User: Which surface of the target does this nanobody cover? The target is a thioredoxin-like fold domain-containing protein from a Chloroflexota bacterium.

Target sequence: MIQIKILSYKSPQRYAVRRTLTAAQNELQKTCPAMAVEVSEVKQLSEMLTYTPVVILPSLVINEKLVCIGRFPRKDEVITWLQEAMTRQD

Starting nanobody: QVQLQESGGGLVQPGGSLRLSCIASGRTSSLFTVGWFRQVPGKERTFVSGINLYYGSTYYVNSVKGRFTISRDRAKNTVYLQMNSLKPEDTAVYYCAALDTEAEEDYWGQGTQVTVSS

A model of the two together, with the target as the first chain:
């Protein structure tokens, strides 16, 4: 189960990031149908600080790794990050 | 209600140094984070370095670690980015951004051009 956390105070930012995540998941599902992803949102500063000491928003965390800082991710980046997350040997 | 003003950009030879300044004015008391981003034409704006104004913590992307240093002068409401050992790949427009935790808003400056010639 890949855990994705969207860090943002603002609903429009979180929605835009979710749209990109959904598009990436839909494309990957064609070749990786067993991929399982859980997306959650972090809206409180105190919780954001558990992922980064320098909070700049929006940001994206995948499996505890801060992958995108202070900007919206692109679909191709998300595909790459999800592929990397699936190949980890745990 | 917060204005950010960058300065210190310019033309420099490879291996040279520049210091960027980000001066904050307006309701600055609730600013929590200041960060530097850069943008090359045709590409998205990307994070370079940031400083947590409350705890003093700093963060750098790997491509600038050891070459760039972020710092602040509380009395002047100014955050600096000292850029040493500059490379042509550092050429970009540099922006400062600040997060205001009370307003839950971020603010951006107008940008300053940094050019590292061949």
């Amino acid at each position: 189960m890949i855990q994705i956390k969207i860090l943002s105070y603002k609903s429009p930012q979180r929605y835009a990031v979710r749209r990109t995540l959904t598009a990436a998941q839909n494309e990957l599902q064609k070749t990786c149908p067993a991929m399982a992803v859980e997306v959650s949102e972090v809206k409180q500063l105190s919780e954001m600080l558990t992922y980064t000491p320098v909070v700049i928003l929006p940001s994206l965390v995948i499996n505890e790794k801060l992958v995108c800082i202070g900007r919206f991710p692109r679909k191709d980046e998300v595909i790459t990050w999800l592929q990397e997350a699936m190949t980890r040997q745990d | 209600q917060v204005q950010l003003q960058e300065s210190g950009g310019g033309l420099v030879q490879p291996g040279g140094s520049l210091r960027l300044s980000c001066i904050a004015s307006g309701r600055t008391s609730s600013l929590f984070t200041v960060g530097w981003f850069r943008q090359v034409p045709g590409k998205e704006r990307t994070f370079v370095s940031g400083i947590n104004l409350y705890y003093g913590s700093t963060y750098y992307v790997n491509s600038v670690k050891g070459r760039f240093t972020i710092s602040r002068d509380r009395a002047k409401n100014t955050v600096y980015l000292q850029m040493n050992s500059l490379k042509p790949e550092d050429t970009a427009v540099y922006y400062c951004a600040a997060l205001d935790t009370e307003a839950e808003e971020d603010y951006w400056g107008q940008g300053t051009q940094v050019t590292v010639s061949s």

Model: It covers a largely hydrophobic loop, Pro53 to Leu57, flanked by helix residues Leu45 and Leu49, strand residue Ile69, and loops carrying Tyr9, Lys10, Arg71 and Arg74. Numbering is sequential along each chain, rather than by an antibody scheme. All structures and binding effects here are inferred by computation, not observed.

User: The binder's Asn52, in CDR2, hydrogen-bonds to the backbone of target Pro53. Does Asn52Trp favor or disfavor complex formation?

Model: The prediction strongly disfavors it. No reliable binding arrangement emerges, perhaps because a bulky indole cannot fit where the small amide meets the backbone.

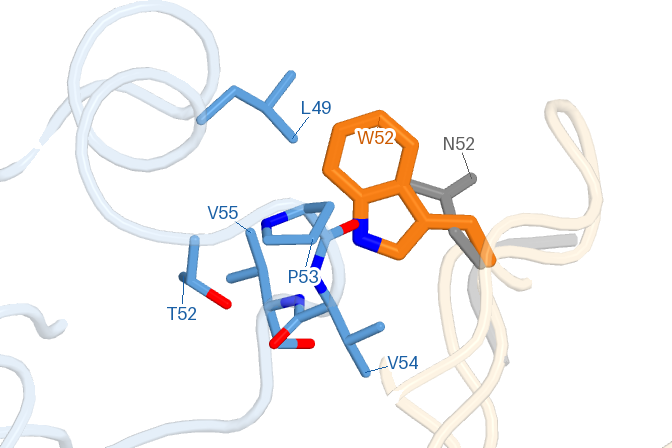
Asn52Trp laid onto the earlier pose near target Pro53 and Val54, with the old side chain gray, the new one orange and target residues blue. Throughout, dashed lines are the polar contacts of just the one model drawn; only those that persist from model to model count as bonds in the text.

User: Val34 in CDR1 grazes target Ile56. How does Val34Ile change predicted affinity?

Model: It holds steady. Isoleucine makes no lasting target contact, so the extra carbon probably contributes little.

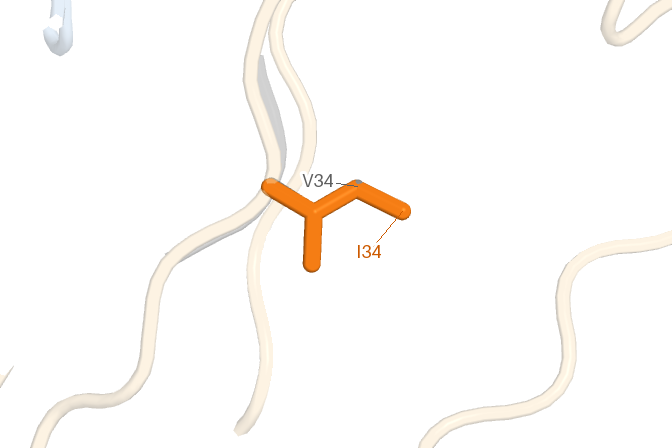
Val34Ile, with no target residue near enough to draw.

User: Tyr59 in CDR2 rests against target Val54 and Ile69. Claim: Tyr59Leu and the working design bind about equally. True or false?

Model: False; the mutant is predicted to bind far better and becomes the working design. Leucine keeps Val54 but gives up Ile69. A smaller aliphatic group may settle more easily against this hydrophobic patch, though the contacts alone don't explain the gain.

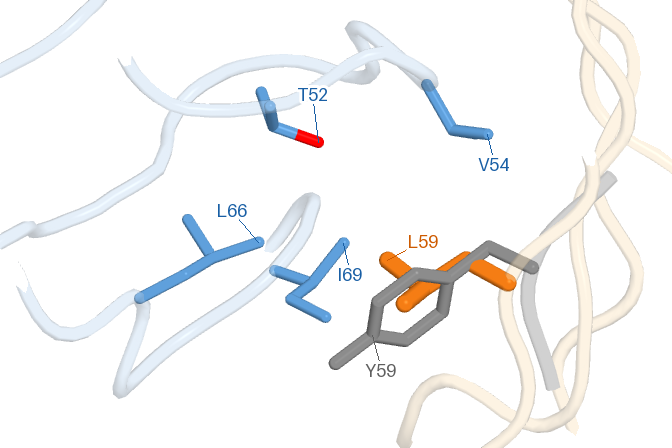
Tyr59Leu with target Val54, Leu66 and Ile69.

User: Thr33 in CDR1 nestles against target Val54, Val55 and Ile56, hydrogen-bonding to the Val55 backbone. Does Thr33Ser leave binding intact?

Model: Yes, essentially untouched in the model. Serine loses the packing but keeps the hydrogen bond, suggesting that the hydroxyl matters more than the methyl. Threonine stays.

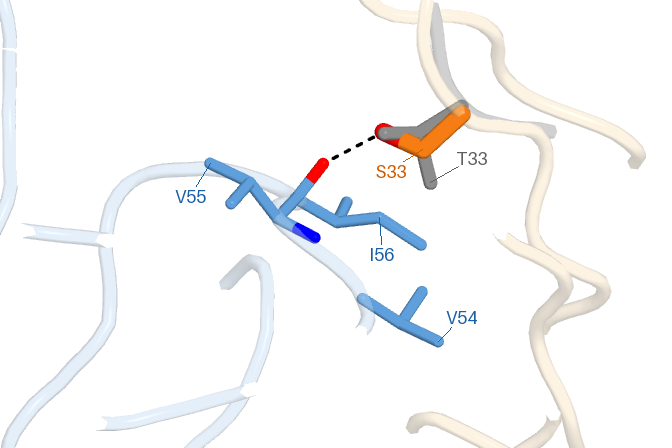
Thr33Ser with target Val54, Val55 and Ile56.

User: Back at Val34, on the fringe of target Ile56, what does Val34Trp mean for target engagement?

Model: Weaker engagement is predicted. Tryptophan finds no consistent target contact. Since isoleucine is tolerated, the much larger ring may disturb the nanobody's own packing.

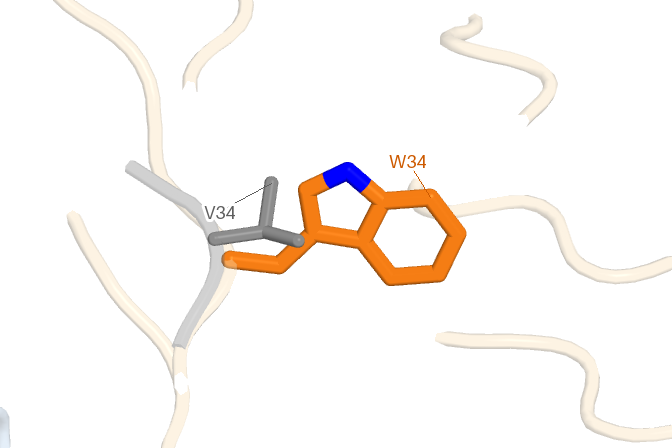
Val34Trp, with no target residue within drawing range.

User: Thr33Glu replaces the hydroxyl that bonds to the target's Val55 backbone. Is complex formation favored or disfavored?

Model: Heavily disfavored in the model, which cannot place the binder with confidence. Threonine and serine can donate a hydrogen bond, whereas glutamate would probably push a longer, charged group into hydrophobic surroundings.

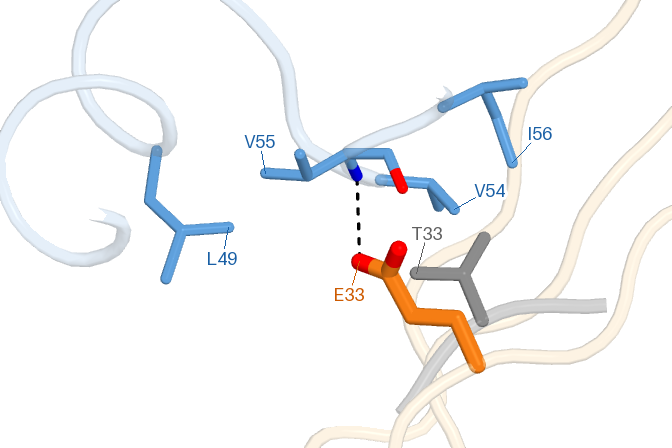
Thr33Glu with target Leu49, Val54, Val55 and Ile56.

User: In the working design, Leu99 of CDR3 lies against target Tyr9, Val55 and Leu57. Describe the change in predicted affinity with Leu99Phe.

Model: It falls. Phenylalanine contacts Ile56 instead. Binder Thr33 also loses target Val54, and binder Glu105 loses its salt bridge to target Lys10. The ring seems to fit poorly enough to shift its neighbors.

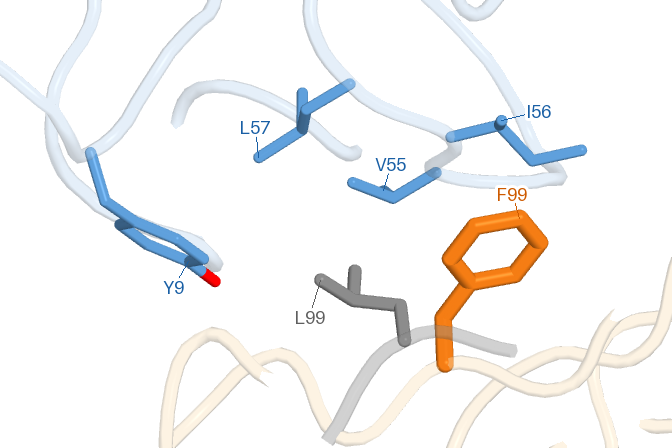
Leu99Phe with target Tyr9, Val55, Ile56 and Leu57.

User: Leu99Ile puts an isomer beside those same target residues. Claim: binding stays about equal. True or false?

Model: False; predicted binding is worse. Isoleucine also shifts to Ile56. Binder Thr101 picks up target Tyr9, but Thr33 again loses target Val54. With both replacements behaving alike, the site appears to require leucine's shape as well as its hydrophobicity.

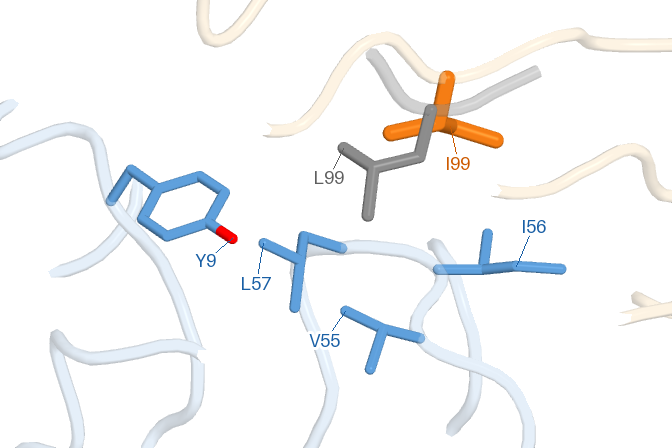
Leu99Ile with target Tyr9, Val55, Ile56 and Leu57.

User: Asp106 in CDR3 only brushes target Lys10 and Gln13. Does Asp106Glu leave binding intact?

Model: Yes, and it improves predicted binding, so this becomes the working design. Glutamate forms a salt bridge with Lys10 and a hydrogen bond to Gln13. The extra methylene likely supplies the necessary reach.

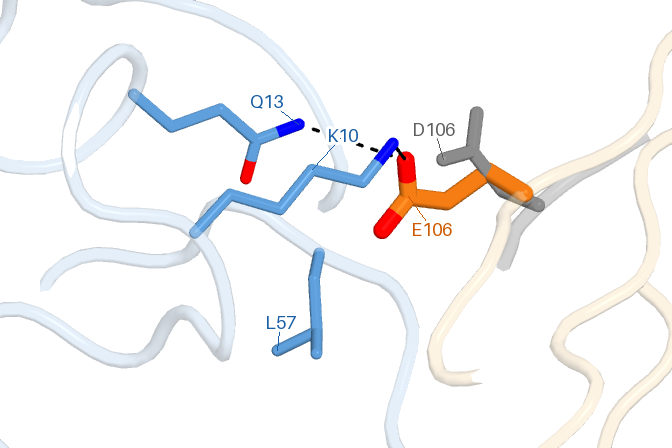
Asp106Glu with target Lys10, Gln13 and Leu57.

User: Gly35 in CDR1 makes glancing contact with target Ile56. Predict the consequence of Gly35His.

Model: Much weaker engagement is expected. Histidine presses against Ile56, but binder Thr33 loses target Val54 and Ile56, and binder Glu44 loses its packing with target Arg74. Glycine probably leaves room that the target needs.

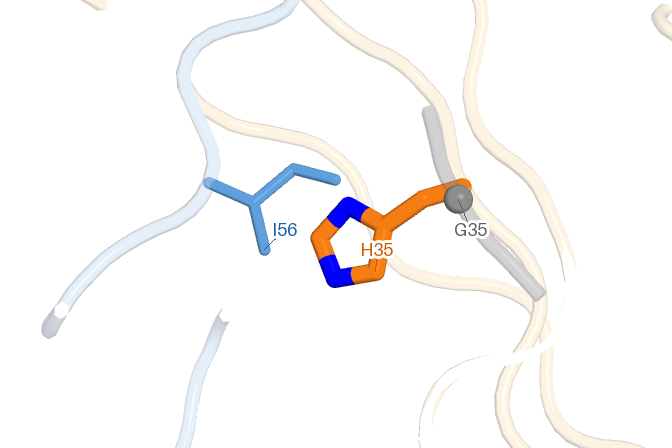
Gly35His with target Ile56.

User: Thr58 in CDR2 skims target Val54. Does Thr58Met favor or disfavor the complex?

Model: Neither; predicted formation is unaffected, and threonine stays. Methionine also just skims Val54, apparently burying little extra surface.

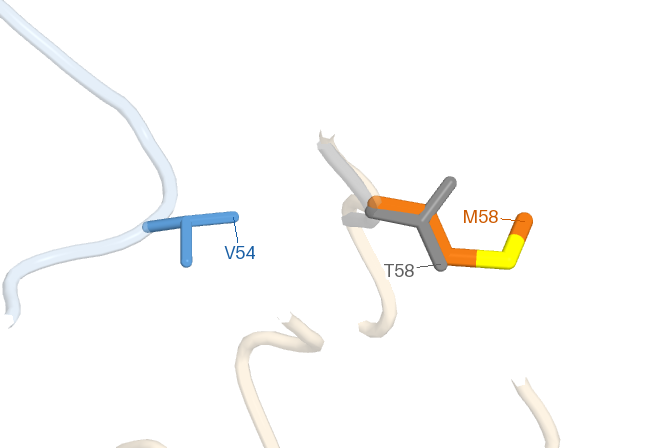
Thr58Met with target Val54.

User: Glu105 in CDR3 forms a salt bridge with target Lys10. What does Glu105Asp do to predicted affinity?

Model: It stays level, and glutamate is retained. Aspartate keeps the bridge, presumably because the flexible lysine can meet either acid.

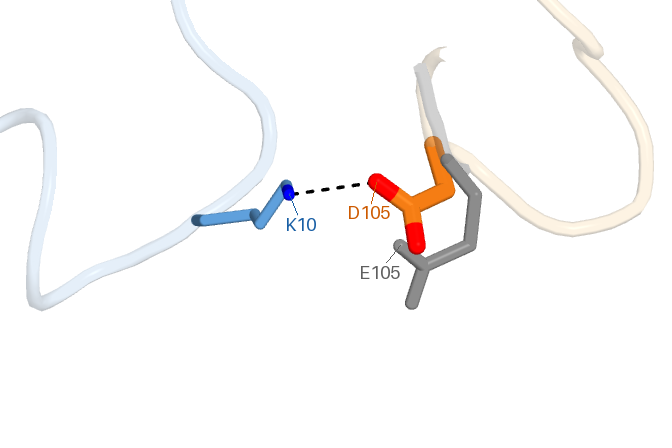
Glu105Asp with target Lys10.

User: Glu106Gln neutralizes the residue that pairs with target Lys10 and Gln13. Claim: it binds about as well as the working design. True or false?

Model: False; it is predicted to bind better and takes over as the working design. Glutamine trades those partners for a hydrogen bond to the backbone of target Leu57, while binder Phe47 loses target Ile56. The amide likely keeps glutamate's reach while adding a donor, and Glu105 still pairs with Lys10.

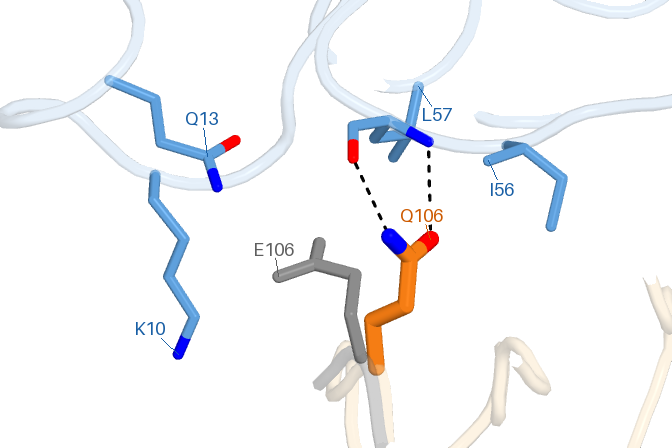
Glu106Gln with target Lys10, Gln13, Ile56 and Leu57.

User: With Gln106 present, Leu99 still contacts target Tyr9, Val55 and Leu57. Does Leu99Ile leave binding intact here?

Model: No, it severely impairs predicted binding. Isoleucine again swaps those partners for Ile56, and binder Phe47 regaining Ile56 does not compensate. Branching next to the backbone probably suits this site poorly.

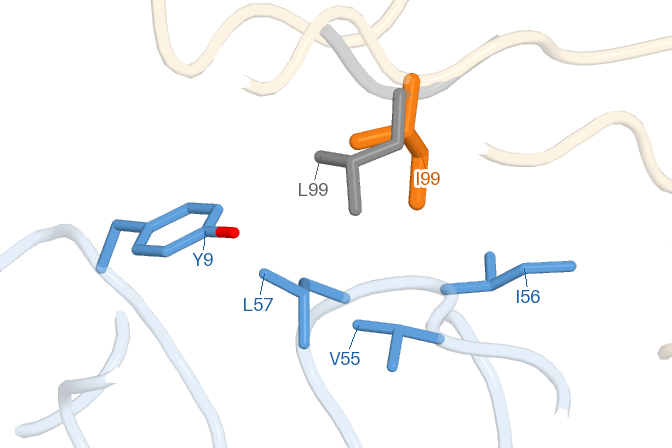
Leu99Ile in the Gln106 design, with target Tyr9, Val55, Ile56 and Leu57.

User: Val34 now has no persistent target contact. What do you expect from Val34Ile in this background?

Model: Probably no change in predicted engagement, so valine stays. Isoleucine also stays clear of the target, and binder Leu99 loses target Leu57 at no evident cost. A modest increase in size again seems tolerable.

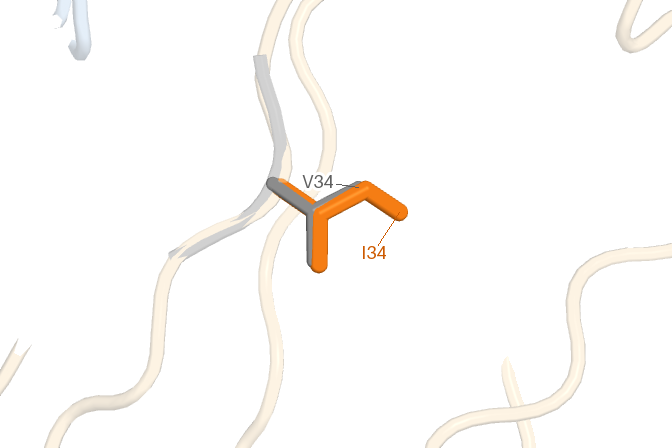
Val34Ile in the Gln106 design, with no target residue close enough to show.

User: Glu104 in CDR3 leans on target Tyr9. Is the complex favored or disfavored by Glu104Pro?

Model: Strongly disfavored, by prediction. The Tyr9 contact goes, although proline's backbone hydrogen-bonds to target Lys10 and binder Gln106 gains packing with target Leu57. Losing the tyrosine contact or constraining CDR3 could be responsible.

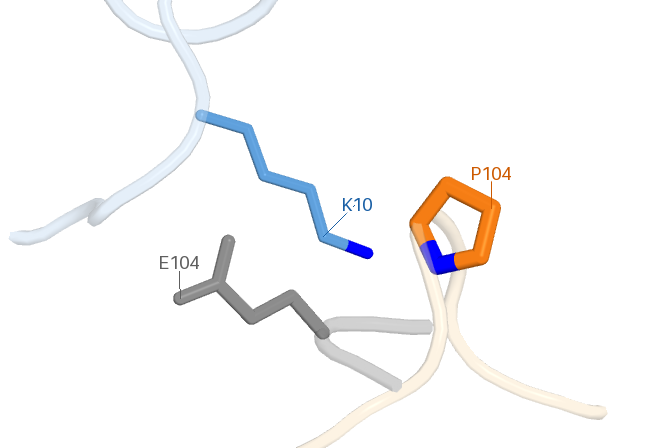
Glu104Pro near target Lys10, with the old binder laid onto the new pose.

User: Thr58 still sits at the edge of target Val54. Describe the change in predicted affinity with Thr58Trp.

Model: It holds steady. Tryptophan only grazes target Pro53 and Val54. Binder Phe47 gains Val54, while binder Glu44 and Leu99 lose packing with target Arg71 and Leu57, respectively. As with methionine, the position seems exposed enough to accept bulk without benefit.

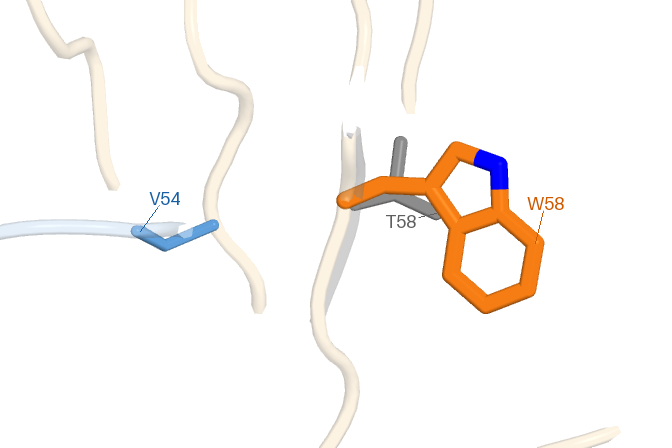
Thr58Trp with target Val54.

User: Which design comes out best overall?

Model: Tyr59Leu/Asp106Gln, which has a confidently modelled interface and is predicted to bind far better than the starting nanobody.

Its sequence: QVQLQESGGGLVQPGGSLRLSCIASGRTSSLFTVGWFRQVPGKERTFVSGINLYYGSTLYVNSVKGRFTISRDRAKNTVYLQMNSLKPEDTAVYYCAALDTEAEEQYWGQGTQVTVSS

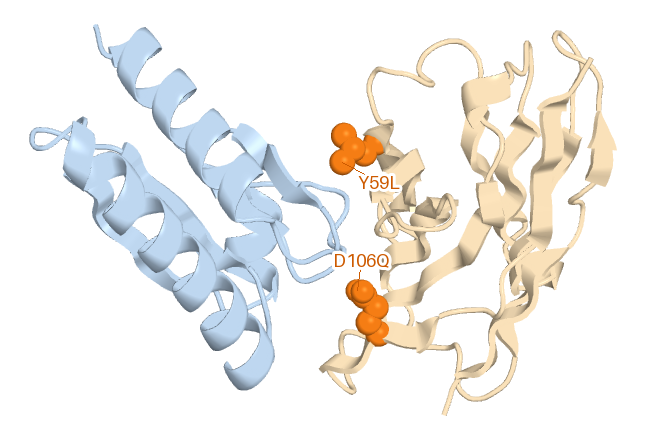
The whole final complex, with the target pale blue, the binder pale orange and the side chains that differ from the start as orange spheres.

User: So what does this target want from a binder?

Model: The predictions favor close-fitting side chains along the target's Pro53 to Leu57 loop. Binder Leu59 meets Val54, and Leu99 meets Val55, Leu57 and nearby Tyr9. The loop's backbone takes hydrogen bonds from Asn52, a small hydroxyl residue at 33, and Gln106.

Around this core, the models favor keeping binder Glu104 against target Tyr9 and an acid at 105 for target Lys10. Binder Phe32, Phe37 and Phe47 cover hydrophobic surface, and Glu44 pairs with target Arg71 and Arg74, though these binder positions are untested.

Predicted binding suffers with tryptophan at binder positions 34 or 52, glutamate at 33, histidine in place of Gly35, phenylalanine or isoleucine at 99, and proline at 104. Larger side chains at 58 bring no expected gain.